# Side-chain replacements in a nanobody against a bacterial plasmid stabilization protein

The target was a bacterial plasmid stabilization protein: MKFRIEKSFARDVDKIYDKRVLKKLRTIISMFEKVETIYEIPHVKKMEGYNTYYRIKISDYRLGIEMISTKEAILVRFLHRKDIYKYFPRKKQK

Starting nanobody, numbered sequentially along the chain: QVQLQESGGGLVQAGGSLRLSCAASGSGFSSRFMGWYRQAPGKQREFVAISIRGLEIYAGSVKGRFTISRDNAKNTVYLQMNSLEPEDTAVYYCNVFAGGGFYWGQGTQVTVSA

Folding the sequences together gives this model.
């Protein structure tokens, strides 16, 4: 399965200094090339009320995913669990 | 604006090595996201290697053979390519995230002959 990185994801990750969290993120991103479906990734859930948005639990952080096909994902957000549900999958910012 | 200049591509025989360089110029370059992508003829651009805050992520097809590195003092990211195979033939693109956006180089051709 292919993936792309959005500007918002890159911006979110730039703010994270915890190497253990980043190492777990690396592991999850590496799985995208090995899996055929998003559901093979541990701790994945589909976002309620949406058709193409998922989140993946990584410690106290959440990786926000948009599936643009069964074979391609967009890495959209990487935020603390207290923040992810306020901003993802919302794409608009004030 | 960030400008990227790739170099180091060329023709090499299978089993050989090449080192790609990507020099970044522009204001305030200190990216924590740097990467290499490649595009073979008739295929979509694919991920090769990404450095995220010093953690390295490789495509499975290149792991153990390719190494991403960087010299922040020179604003340069490198891709050391060892044990090259004909399937590694592609245009290789440097990618950085800086100043709120992604920037791409123009690409450098790598051709691996059998």
């Amino acid at each position: 399965m292919k993936f792309r990185i959005e500007k918002s994801f890159a911006r979110d990750v730039d703010k994270i200094y915890d190497k253990r969290v980043l190492k777990k993120l690396r592991t999850i991103i590496s799985m995208f090339e090995k899996v055929e479906t998003i559901y093979e990734i541990p701790h994945v859930k589909k976002m309620e009320g949406y058709n193409t948005y998922y989140r993946i639990k990584i410690s106290d952080y959440r990786l926000g995913i948009e599936m643009i096909s069964t074979k391609e994902a967009i890495l959209v957000r990487f935020l603390h669990r207290k923040d992810i549900y306020k901003y993802f999958p919302r794409k608009k910012q004030k | 604006q960030v400008q990227l200049q790739e170099s180091g591509g060329g023709l090499v025989q299978a089993g050989g090595s090449l080192r790609l360089s990507c020099a970044a110029s522009g204001s305030g370059f200190s990216s924590r996201f740097m990467g290499w992508y490649r595009q073979a003829p008739g295929k979509q651009r694919e991920f090769v290697a990404i450095s995220i805050r010093g953690l390295e992520i490789y495509a499975g097809s290149v792991k153990g053979r390719f190494t991403i590195s960087r010299d922040n003092a020179k604003n340069t990211v490198y891709l050391q390519m060892n044990s090259l195979e004909p399937e590694d033939t592609a245009v290789y693109y440097c990618n950085v995230f800086a100043g709120g956006g992604f920037y791409w180089g123009q690409g450098t051709q790598v051709t691996v002959s059998a």

All structures and outcomes here were computed, and none came from an assay.

## 1. R32K/F33L/I57L

This mutant was predicted to match the starting design, our initial template. In the binder's CDR1, K32 lay against target D14 as arginine had, while the smaller L33 kept target A10 but no longer reached I5. In CDR2, L57 covered target R26 and I29 much like isoleucine. These conservative replacements were tolerated together but not kept.

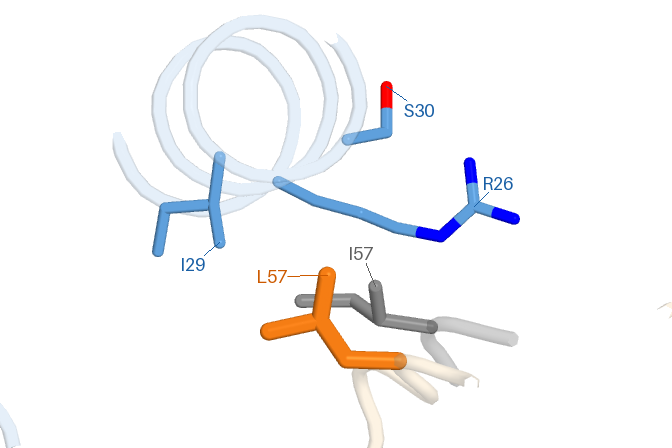
I57L beside target R26, I29 and S30, with the old side chain gray, the new one orange and the target's residues blue. Throughout, dashed lines are the polar contacts of just the one model drawn; the text counts only contacts that most of the models share.

## 2. G100A

G100A in the binder's CDR3 was expected to leave affinity intact. Glycine had only grazed target K7 and R11, and alanine merely brushed K7, while binder F97 lost R11. The added methyl group apparently found little to grip, and the template stood.

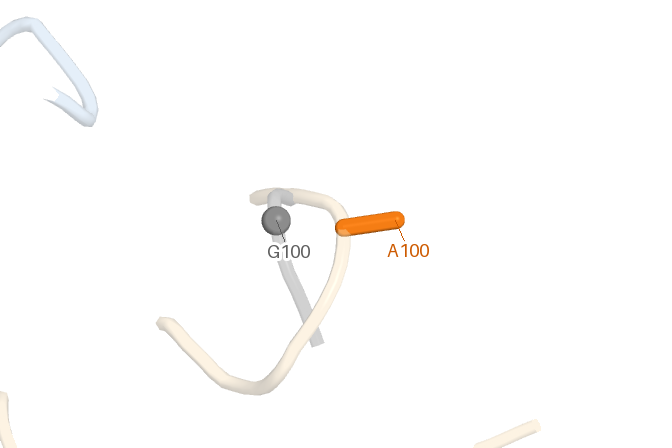
G100A, with the old binder overlaid on the new pose and no target residue near enough to draw.

## 3. R32K/I52V/F97Y

With R32K/I52V/F97Y in the binder, predicted affinity held. The pose moved: K32 made a backbone hydrogen bond with target D14, and V52 touched D14 as well as V13. Y97, however, kept R11 while giving up K7 and A10, and binder G60 lost its hydrogen bond to target E33. Gains and losses seemed to cancel, so nothing was carried forward.

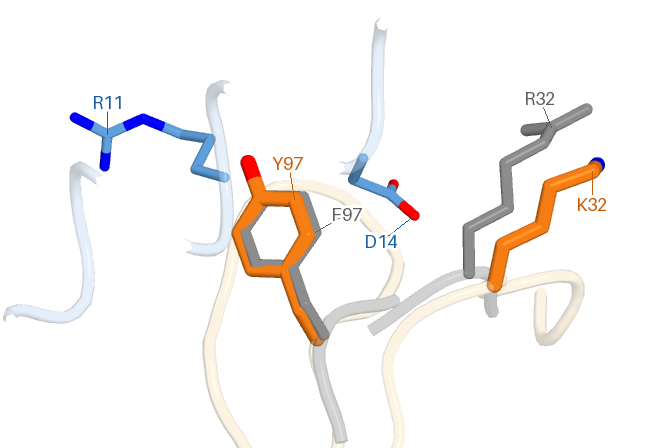
F97Y and R32K with target R11 and D14, the old binder overlaid on the new pose.

## 4. F33K/R53I/L55V

Set against the template, F33K/R53I/L55V was inferior in modelled binding, and no reliable pose emerged. Binder R53 had hydrogen-bonded to the backbone of target D14 and I16, which an isoleucine side chain cannot do. The mutant also put a charge where F33 had met target I5 and A10, and shortened L55, which had rested on L22, K23 and R26. Any of these could have been responsible.

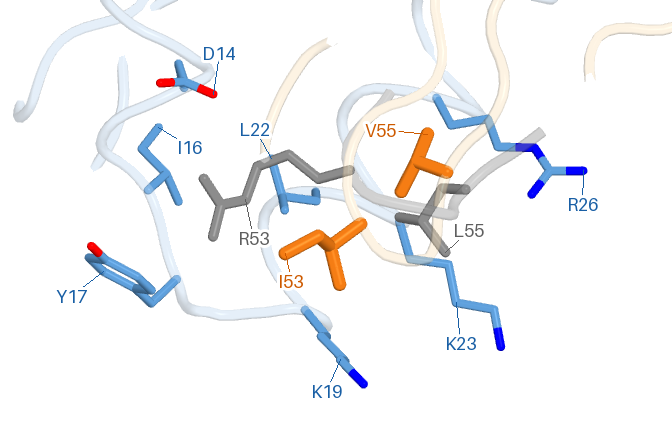
R53I and L55V near target D14, I16, Y17, L22, K23 and R26.

## 5. I57Y

I57Y reduced predicted binding and left the pose uncertain. The binder's isoleucine had fitted against R26 and I29 on a target helix. Since leucine had been tolerated there, the phenol ring was probably too bulky or the wrong shape.

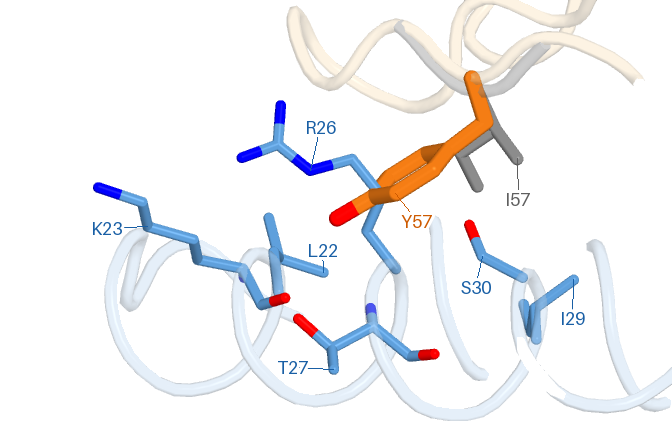
I57Y laid onto the earlier pose, near target R26, I29 and S30.

## 6. R32M

When R32M was introduced, computed binding was essentially unchanged. Methionine lay against target D14 just as arginine had, suggesting that a long side chain sufficed here without a positive charge. The template kept R32.

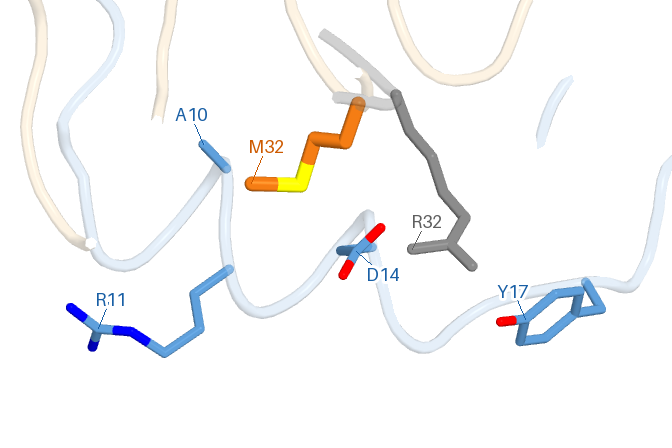
R32M with target A10, R11, D14 and Y17.

## 7. G101P

G101P was predicted to outperform the template by a wide margin, and replaced it. Glycine had barely reached target K7, and proline made no persistent contact, so the effect was presumably indirect, perhaps through restricting the CDR3 backbone. The binder resettled, with F47 gaining target I5 and I52 gaining A10 and D14. Meanwhile, binder F33 left I5, I57 left R26, and G60 lost its bond to E33.

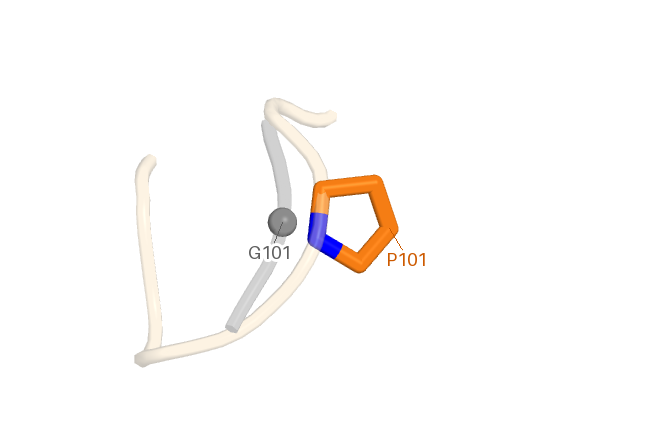
G101P, with the old binder overlaid on the new pose and no target residue near enough to draw.

## 8. L55E

L55E was expected to lower affinity sharply, and gave no trustworthy pose. Binder L55 had been lying on target L22, L25 and R26. In this template's arrangement, a carboxylate may have been a poor substitute beside those leucines, despite the nearby arginine.

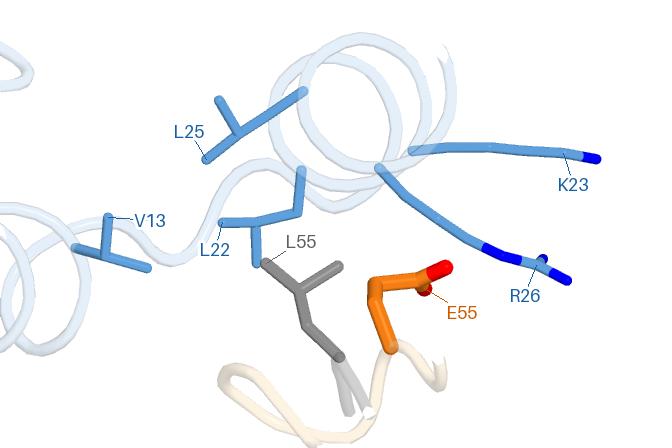
L55E among target V13, L22, K23, L25 and R26.

## 9. F33V

With F33V in the binder, predicted affinity rose, and this mutant became the template. Phenylalanine had touched target A10, whereas valine touched D14. Binder R53 lost target V13, and I57 lost I5. These contacts did not explain the gain, though a smaller side chain may have let CDR1 sit more comfortably.

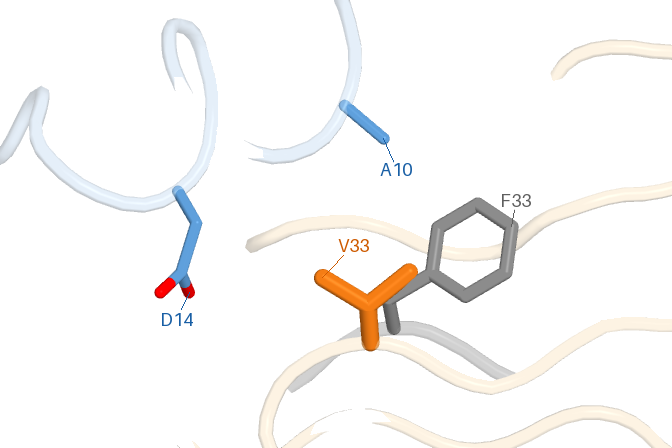
F33V beside target A10 and D14.

## 10. P101Q

Compared with the template, P101Q was far inferior in computed binding. Neither residue touched the target consistently, but binder R32 lost target D14, and I57 took over from I50 against target I5. Proline had plausibly been supporting this particular pose through the shape of the loop, and it stayed.

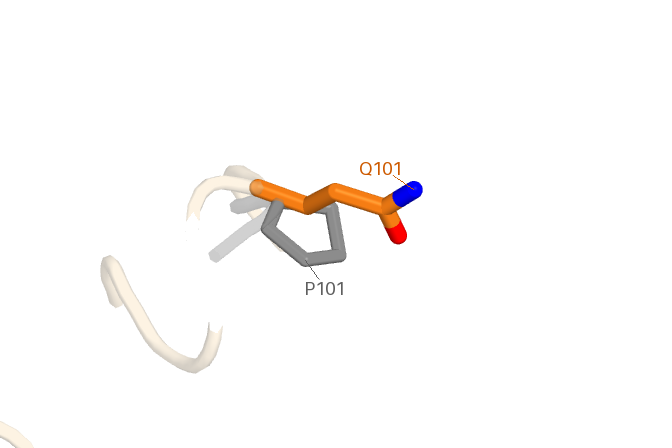
P101Q, with no target residue near enough to draw.

## 11. L55E

L55E, now on the template carrying V33 and P101, again greatly reduced predicted binding. Leucine had rested on target L25 and R26, and the mutant could not be placed with confidence. Shrinking binder residue 33 had evidently not been enough to accommodate glutamate.

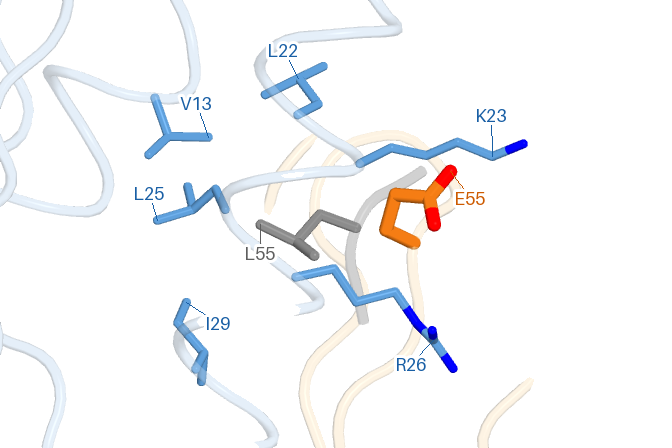
L55E with target L22, K23, L25, R26 and I29.

## 12. R53S/L55F/I57V

When R53S/L55F/I57V was introduced, modelled binding was severely weakened. Binder R53 had formed a salt bridge with target D14 and hydrogen bonds to the D14 backbone and Y17, whereas serine only skimmed L22. F55 still found L22 and R26, V57 met F3, I5 and I29, and binder R32 traded its D14 salt bridge for contacts with I16 and Y17. Losing R53 was the likeliest cause, though it was not tested alone.

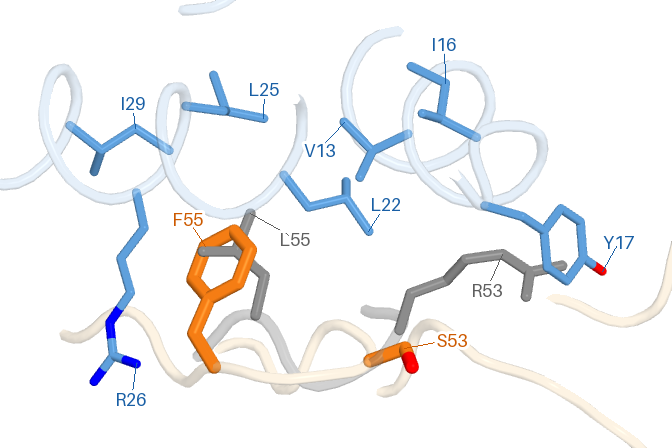
R53S and L55F near target I16, Y17, L22, L25 and R26.

## 13. L55E/G100D/P101Q

L55E/G100D/P101Q was predicted to outperform the template and took its place. In a shifted pose, binder E55 left target L25, lay along L22, K23 and R26, and formed a salt bridge with R26. D100 paired with target R11, which glycine had only grazed, while Q101 brushed K7. Binder F47, I50 and I52 gained target E33, F3 and F9, respectively.

L55E and P101Q had each been very costly alone, so their effects depended on context. The D100 salt bridge may have favored a pose that suited glutamate and no longer needed proline, but G100D was never tested separately.

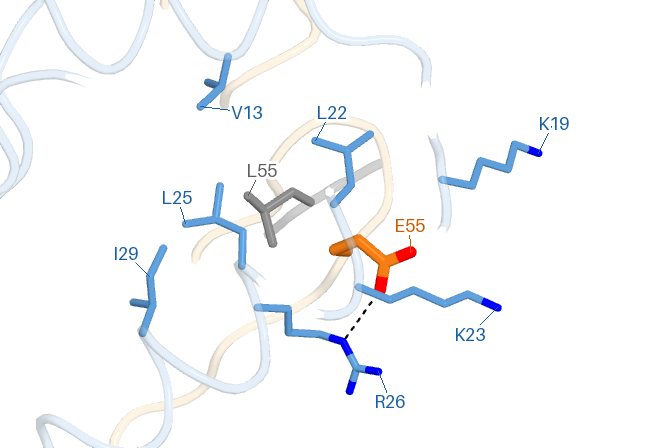
L55E with target K19, L22, K23, L25 and R26.

## 14. F102Y

F102Y was expected to lower affinity steeply. In CDR3, F102 had spanned target I5, E6, K7 and A10, where a strand runs into a helix. Tyrosine retained only K7, and binder R32 lost target D14. There was probably no room or partner for the hydroxyl in that seat.

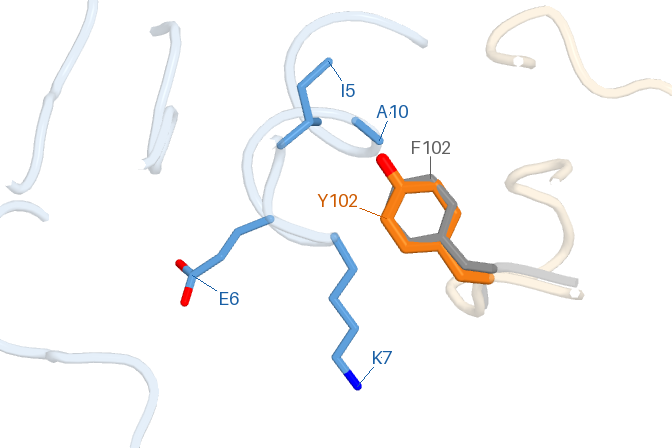
F102Y beside target I5, E6, K7 and A10.

## 15. I57S

With I57S in the binder, predicted affinity fell heavily. Serine hydrogen-bonded to target S30 and the R26 backbone but gave up isoleucine's packing on R26 and I29. Binder R32 and I50 also lost target D14 and F3, respectively. The new polar bonds apparently could not make up for the lost nonpolar surface.

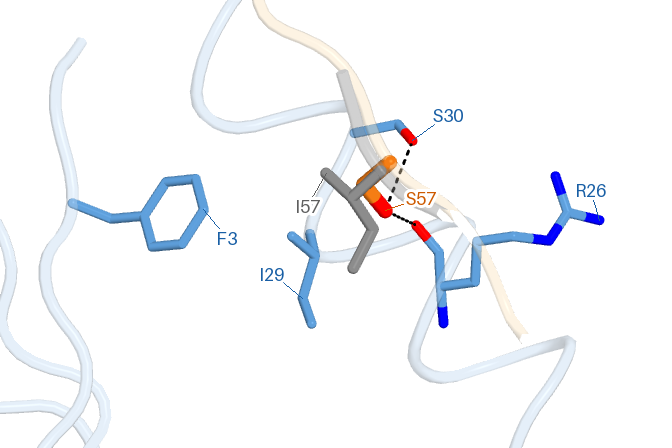
I57S with target F3, R26, I29 and S30.

## 16. E56D/F97S/D100I

Against the template, E56D/F97S/D100I was much inferior in modelled binding, with no dependable pose. Binder E56 had been marginal, just reaching target R26. The mutant also removed the F97 ring from target K7, A10 and R11, and the D100 charge from R11. Those CDR3 losses seemed the likelier causes, but could not be separated.

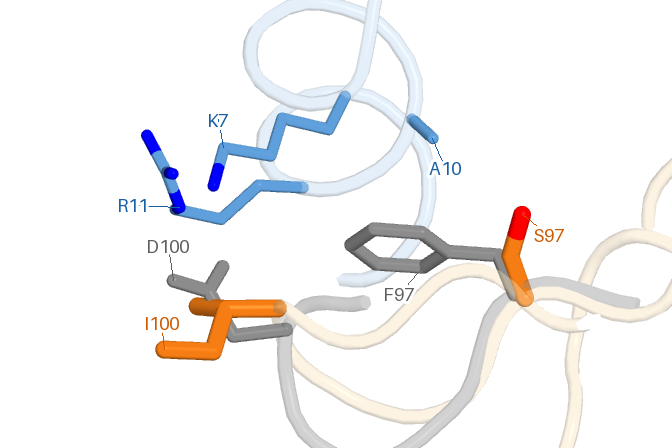
F97S and D100I laid onto the earlier pose, near target K7, A10 and R11.

## What the predictions favored

The best design was mutant 13, which differed from the start by F33V/L55E/G100D/G101Q. It had a confidently modelled interface and far better predicted binding.

Final sequence: QVQLQESGGGLVQAGGSLRLSCAASGSGFSSRVMGWYRQAPGKQREFVAISIRGEEIYAGSVKGRFTISRDNAKNTVYLQMNSLEPEDTAVYYCNVFAGDQFYWGQGTQVTVSA

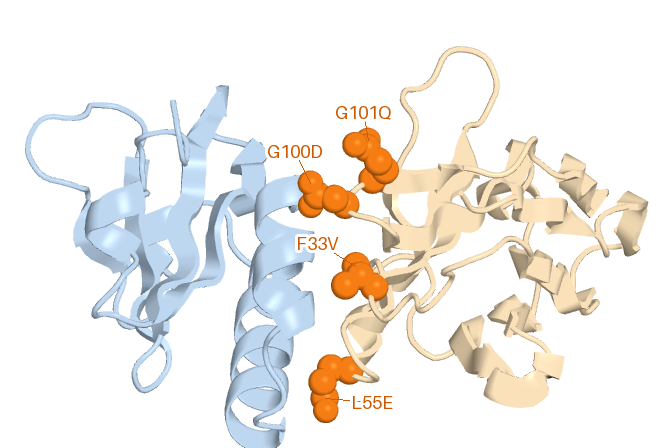
The final complex, with the target pale blue, the binder pale orange and side chains that differ from the start as orange spheres.

The predictions favored nonpolar binder side chains of the right size: F102 across target I5 to A10, F97 against K7, A10 and R11, and a medium aliphatic residue at 57 against R26 and I29. Valine was preferred to phenylalanine at 33, while binder F47, I50 and I52 covered target F3, F9 and V13.

Around this packing, the favored design used R53 to hold target D14 and the I16–Y17 loop, and the acidic E55 and D100 to pair with target R26 and R11. Binder position 32 tolerated other long side chains in the starting design.

The predictions argued against tyrosine at 102, tyrosine or serine at 57, and combinations that removed R53 or stripped out F97 and D100. They also disfavored taking E55 or Q101 alone into a proline-bearing template: those replacements were favorable only as a set with D100.